The target was the lysozyme inhibitor LprI-like N-terminal domain-containing protein from Sphingomonas.

Target sequence: MLMAALAAATPTTRPSPTPGPQTQRALAEYKVADTAMVSQWRITNAFMKGKDAQDHRRSHFAFADALLTSQRAWIAYRDAACRVEGGVHAGDVRQALIVAQCKTALTNARRLQLKGLMASE

Starting minibinder sequence: MSREERLRERFEEVKKALREEVVVLRGEAAEILRRRMEESGMSPERAGELFREVVRMLSRFLDFLEAAPPSLPDDAIDLFLRIRAFVDSL

Co-folded model of the target and the binder:
Amino acid sequence: MLMAALAAATPTTRPSPTPGPQTQRALAEYKVADTAMVSQWRITNAFMKGKDAQDHRRSHFAFADALLTSQRAWIAYRDAACRVEGGVHAGDVRQALIVAQCKTALTNARRLQLKGLMASE
Amino acid sequence: MSREERLRERFEEVKKALREEVVVLRGEAAEILRRRMEESGMSPERAGELFREVVRMLSRFLDFLEAAPPSLPDDAIDLFLRIRAFVDSL
């Protein structure tokens, strides 16, 4: 779990608390959302490579490269935004729960955005 | 190039990516079930049964993908994601 990794990396000797069942379920839900989004990203990436192969304009635009850049920026945003949201509950056992739920919501929304990129001209 | 011709070429790239995703997902299912046997005590018989079900679903998906007309595979991606959800629930 992420809490165990933090305990191993910090100077504190106190072990991290074991997540409660609600937090464990939220982390599992985030994993499902993440794997679905990653699969969609790979498929959208293939679609963008197809657009690159068809792009005969002199602009030298690279749709797949732009998509990858957007994905990296989105990942950084997701982590930062959910850190802020979880921080409202810092010191509360619900912090990890709120972070996981935030990441799930953003990840599901990103998956739908990625799907939508294949429908546009 | 016509809109239909552009979509056909993009469809071939998506189809290639989906075939690769099938291979990856089959491997993930095998690894999940291996861990269930080692960590949760799942019998080899039950693990084999679940794996055969995954393989059956993926085989039918590949048959659908290969028989599909040259068109955008929106329904194919959604179908694949349903199979992925089943594997993730194992």

All structures and binding effects described here came from computation, and none was measured.

The binder mutation E13F was predicted to stabilize the complex greatly relative to the starting design. In helix 1, E13 had only grazed target A46 and G50, whereas F13 packed against target K49, G50 and A53. Glycine and alanine leave a helix surface exposed, which probably suited a broad aromatic ring better than a carboxylate. Binder D74 also gained contact with target K115. This mutant became the reference, the best design so far and the basis for further mutations.

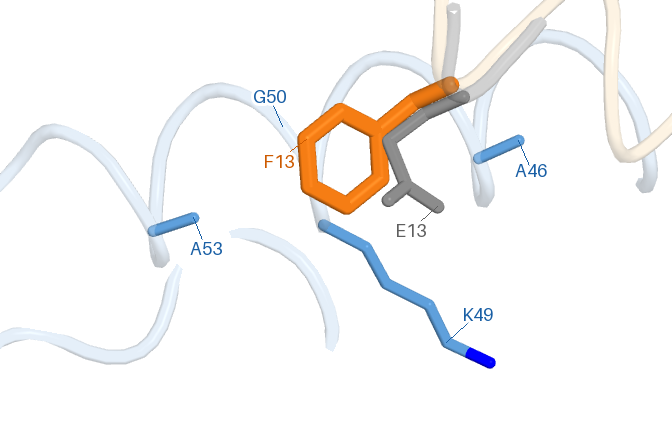
E13F beside target A46, K49, G50 and A53, with the old side chain gray, the new one orange and target residues blue. Dashes in these pictures mark polar contacts in a single prediction; the description keeps to bonds found in a majority of the models.

With L18K, predicted affinity decreased sharply. L18 in binder helix 1 had rested against target I43, and the mutant could not be placed reliably. Lysine presumably spoiled this hydrophobic pairing by bringing a charge to a nonpolar surface. The reference kept L18.

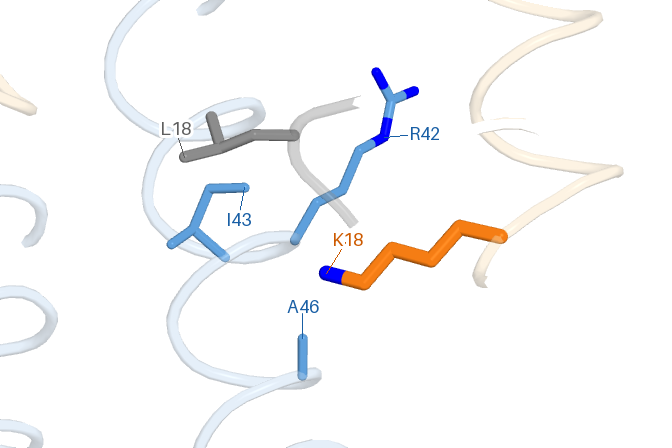
L18K laid onto the reference pose, near target R42, I43 and A46.

F13V/R84A was far less likely to bind, by the model. No reliable pose emerged. The mutations removed both the ring lying over target K49, G50 and A53 and a helix 3 arginine that had touched target T35 and hydrogen-bonded to S39. Either loss could have been responsible, and neither mutation was retained.

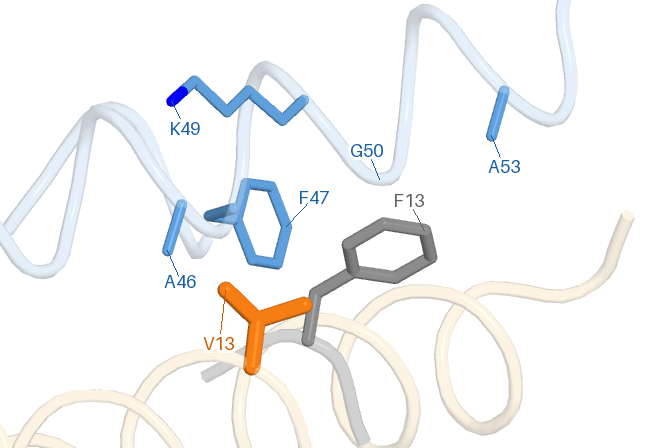
F13V laid onto the reference pose, near target A46, F47, K49, G50 and A53.

E9S was predicted to destabilize the complex. E9 in binder helix 1 had formed a hydrogen bond with target Q54, which the shorter serine hardly reached. A new contact between binder F11 and target F47 apparently did not compensate, although the lost bond need not have been the whole cause. E9 was kept.

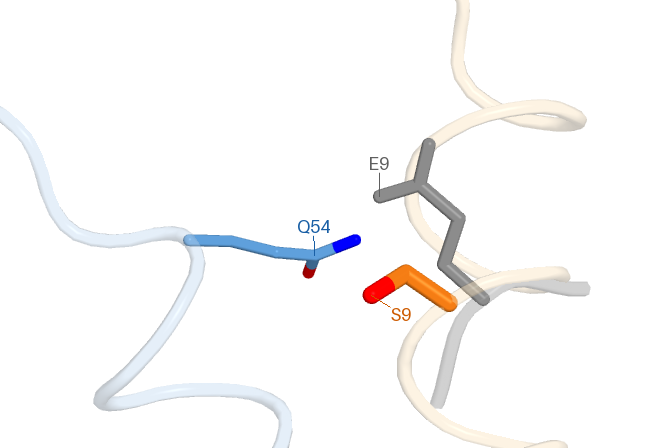
E9S beside target Q54.

R10F caused a large decrease in predicted affinity. From binder helix 1, R10 had lain along target F47, G50, K51 and Q54 and hydrogen-bonded to Q54. The mutant had no dependable pose, suggesting that a rigid ring could not replace a flexible chain with a polar tip. The reference was unchanged.

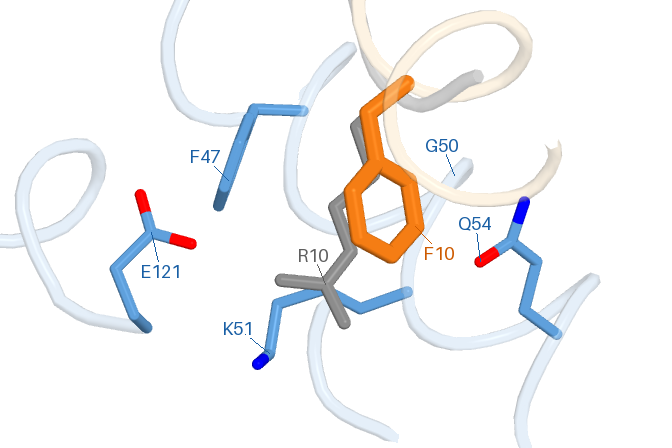
R10F among target F47, G50, K51, Q54 and E121.

For D78Y, the prediction was a strongly destabilized complex. D78 in binder helix 3 had formed a salt bridge with target K115. Tyrosine removed the charge and added bulk, either of which might explain why no convincing arrangement was found. D78 was retained.

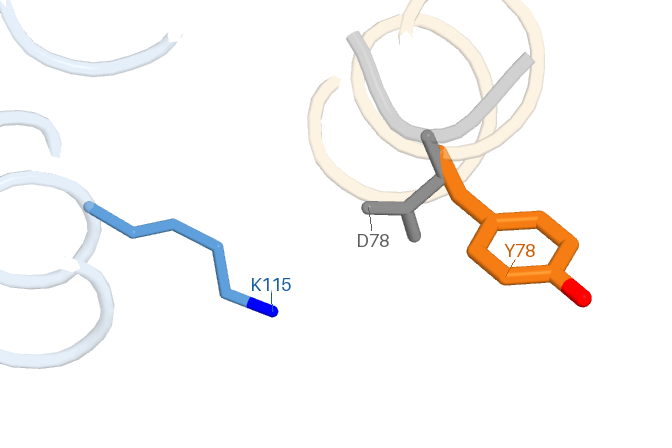
D78Y beside target K115.

F13E/L81R made binding much less likely in the model. The mutant, which could not be positioned with confidence, gave up the ring over target K49, G50 and A53 and put a charge in place of the helix 3 leucine touching target A36. Undoing E13F probably accounted for much of the loss, leaving the effect of L81R unknown. Both mutations were discarded.

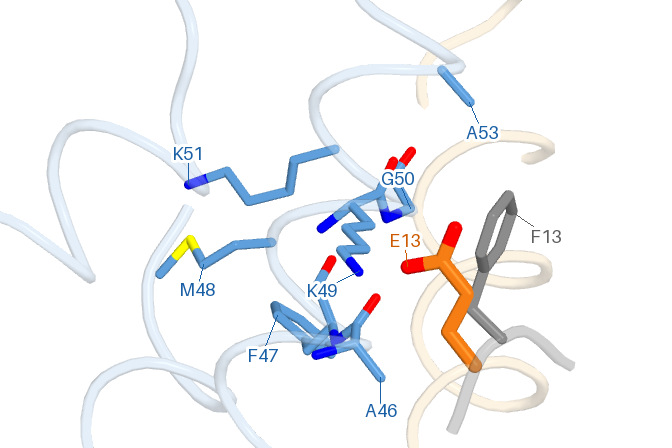
F13E laid onto the reference pose, near target A46 through K51 and A53.

Predicted affinity decreased with L7V/F13T. In binder helix 1, V7 lost the marginal contact of L7 with target E121, and T13 touched target A46 instead of K49, G50 and A53. Binder V14 shifted from target I43 to M118, and binder D74 left target K115. Threonine's smaller surface was a plausible cause, but the two mutations were not separated. Neither was kept.

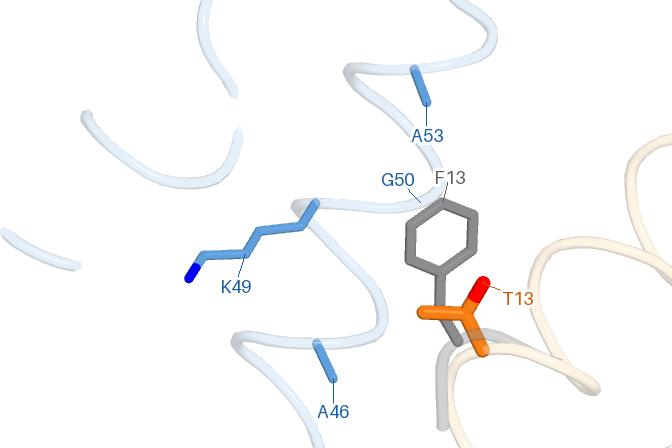
F13T beside target A46, K49, G50 and A53.

R10E was predicted to destabilize the complex severely. The binder adopted a different pose, in which E10 formed a salt bridge with target R42 in place of the arginine's contacts with target F47, G50, K51 and Q54. Together with R10F, this suggested that the original arrangement relied on arginine's reach and hydrogen-bond donors. R10 remained in the reference.

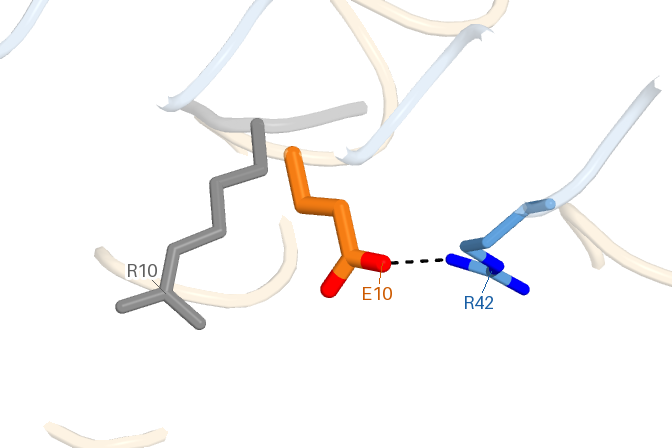
R10E beside target R42, with the old binder laid onto the new pose.

By the model, F13S/V14M was much less likely to bind. In the reference, binder F13 had covered target K49, G50 and A53, and its neighbor V14 had sat against target I43 and F47. The mutant gave no trustworthy pose, so loss of the ring could not be distinguished from possible crowding by methionine. The pair was set aside.

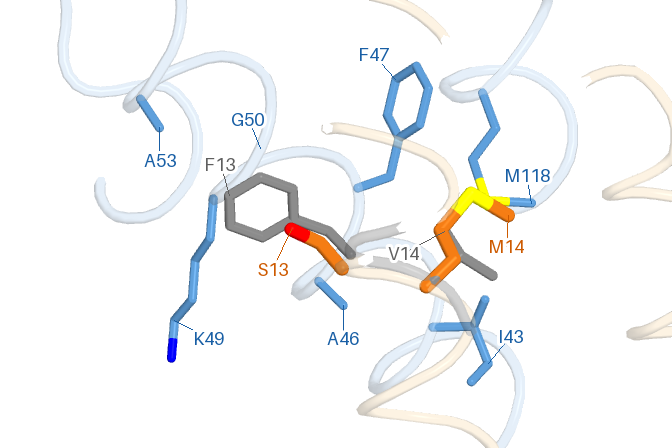
F13S/V14M among target I43, A46, F47, K49, G50, A53 and M118.

With P73K, predicted affinity increased greatly. P73 in binder helix 3 had touched target M118, and K73 kept that contact while adding a hydrogen bond to the M118 backbone. Lysine probably suited the site because its long chain can pack while its amine donates a bond, which proline cannot do. Binder E21 also gained packing against target S39. This mutant, carrying E13F/P73K, became the reference.

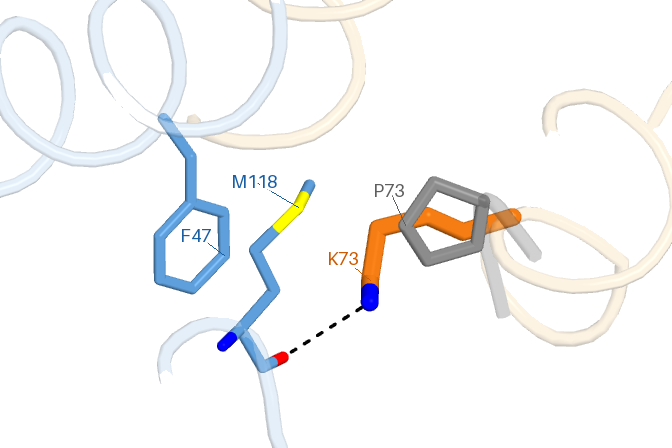
P73K beside target F47 and M118.

D74M/L81M was predicted to stabilize the complex. In binder helix 3, D74 had packed only against target K115, whereas M74 also reached M118 and A119. Binder L81 had by now only skimmed target A36, S39, Q40 and R111, while M81 settled against S39 and Q40. Elsewhere, binder R10 traded packing with target F47 for Q54, binder V14 moved from target I43 to M118, binder E21 gained packing with target R42, and binder R84 left target T35. The flexible methionines may have fitted the surface more closely, though neither could be credited alone. Both entered the reference.

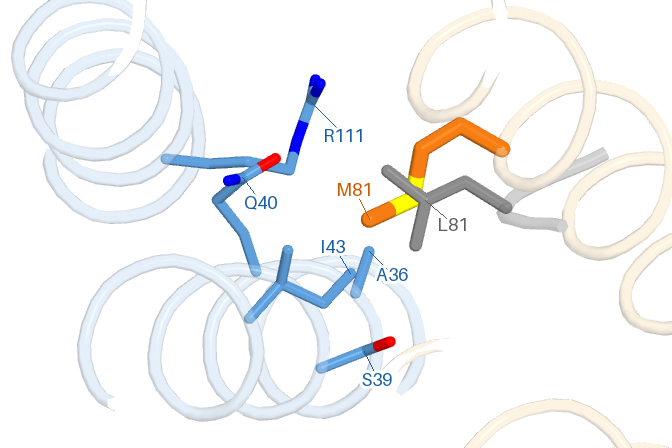
L81M among target A36, S39, Q40, I43 and R111.

D88S left predicted affinity essentially unchanged. Aspartate and serine at this helix 3 position both touched target V32, and binder R84 gained contact with target S39. The charge seemed to offer little beside a nonpolar valine. The reference kept D88.

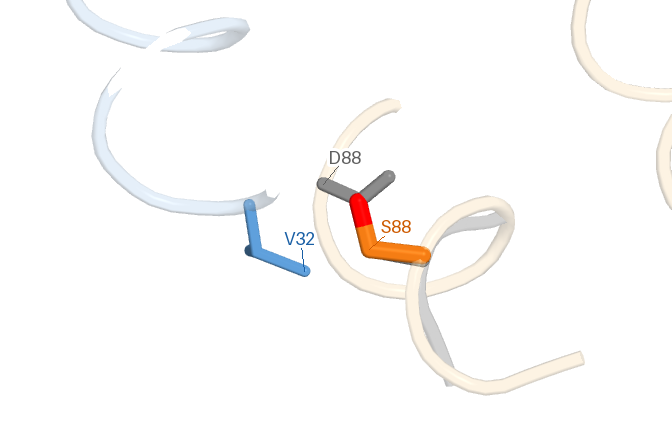
D88S beside target V32.

K73P/D78E was less likely to bind, according to the model. In the current reference, binder K73 lay against target F47 and M118 and hydrogen-bonded to the backbones of M118 and E121, while binder D78 paired with target K115. Neither replacement held a steady contact, even though glutamate preserved the charge. Binder E21 also lost target I43. New contacts from binder R10 to target F47 and G50, and from binder R84 to target S39, apparently fell short of compensating. The mutations were not adopted.

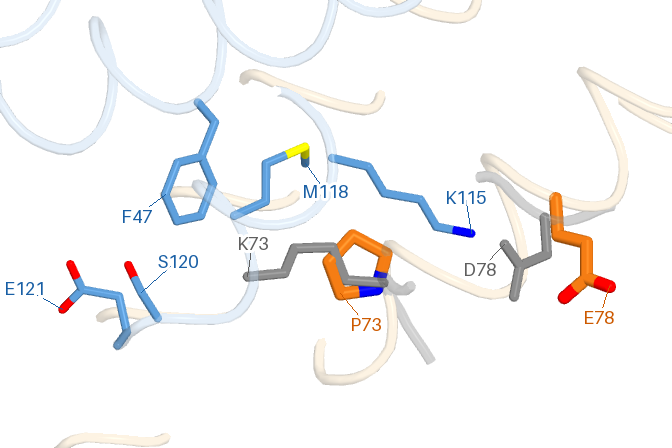
K73P/D78E near target F47, K115, M118, S120 and E121.

F13A/M81L decreased predicted affinity. Binder A13 only brushed target A46, leaving K49, G50 and A53 uncovered. Binder L81 made glancing contact with target Q40 and R111, where methionine had packed against S39 and Q40. Thinner packing on either binder helix could have contributed, and F13 and M81 were retained.

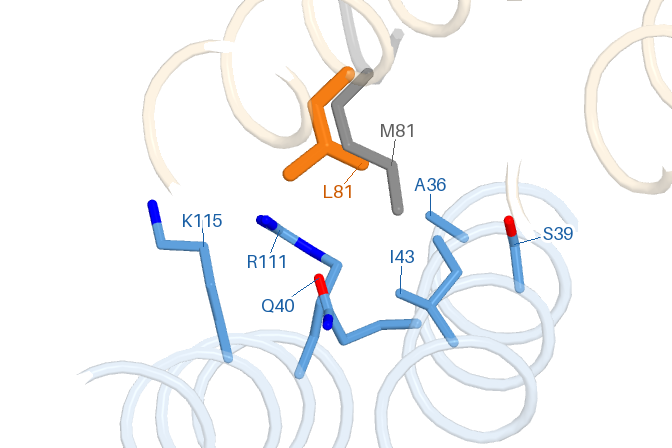
M81L among target A36, S39, Q40, I43, R111 and K115.

M1L/E9N was about as likely to bind as the reference, by the model. M1 in the binder's terminal loop had scarcely touched target Q54, and L1 made no persistent contact. Binder N9 lost the hydrogen bond to Q54, as S9 had, suggesting that this bond was dispensable here. The contacts did not explain why E9S had fared worse in an earlier reference. Neither mutation was carried forward.

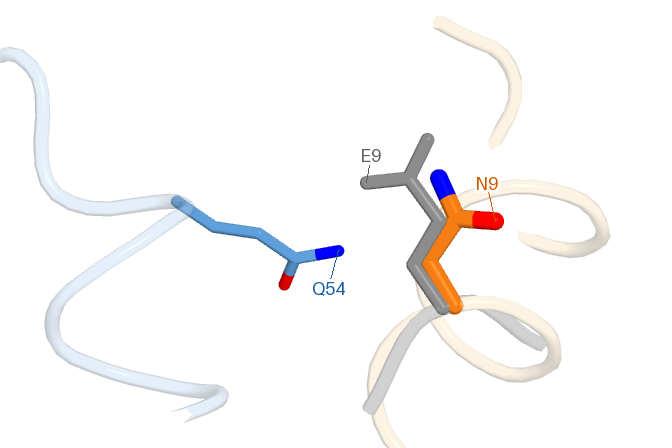
E9N beside target Q54.

K73P alone was predicted to destabilize the complex. Proline lost the packing against target F47 and M118 and the backbone hydrogen bonds to M118 and E121. Binder E21 again left target I43, and binder R84 gained a hydrogen bond to target S39. The result supported the value of lysine, which was kept, and meant that the outcome of K73P/D78E could not be assigned to D78E.

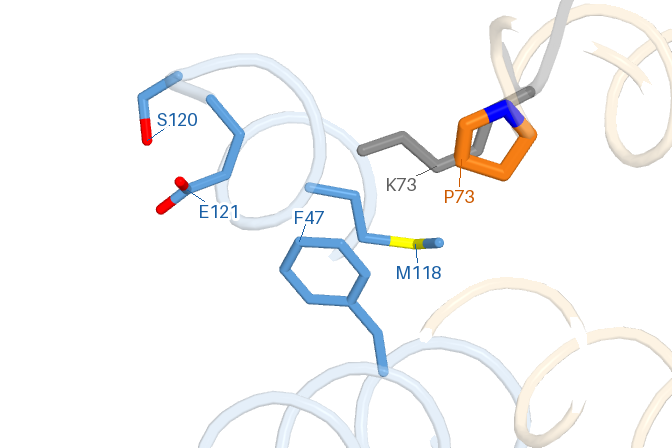
K73P near target F47, M118, S120 and E121.

The best design overall was E13F/P73K/D74M/L81M, with a confidently modelled interface and a far higher predicted affinity than the starting design.

Final sequence: MSREERLRERFEFVKKALREEVVVLRGEAAEILRRRMEESGMSPERAGELFREVVRMLSRFLDFLEAAPPSLKMDAIDLFMRIRAFVDSL

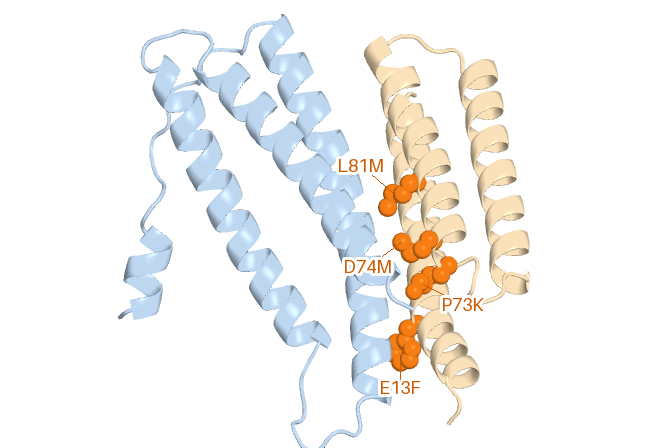
The final complex, with the target pale blue, the binder pale orange and side chains that differ from the start as orange spheres.

Against this target, the predictions favored a binder that used helices 1 and 3 to cover both the helical surface from V32 to Q54 and the stretch from K115 to E121. On binder helix 1, they favored an aromatic ring at position 13 over target K49, G50 and A53, arginine at 10 reaching target Q54, and a hydrophobic leucine at 18 against target I43. Binder V14 and E21 also contacted the target, the latter through a salt bridge to R42, but neither was varied alone.

On binder helix 3, the predictions favored lysine at 73 to bond with the target backbone at M118 and E121, and aspartate at 78 opposite target K115. Methionines at 74 and 81 were favored as a pair, packing around target M118 and Q40, respectively. Binder positions 1 and 88 tolerated the mutations tried, and position 9 gave mixed results. The changes to avoid, by the model, were lysine at 18, phenylalanine or glutamate at 10, tyrosine at 78, proline at 73, and glutamate or probably any small side chain at 13.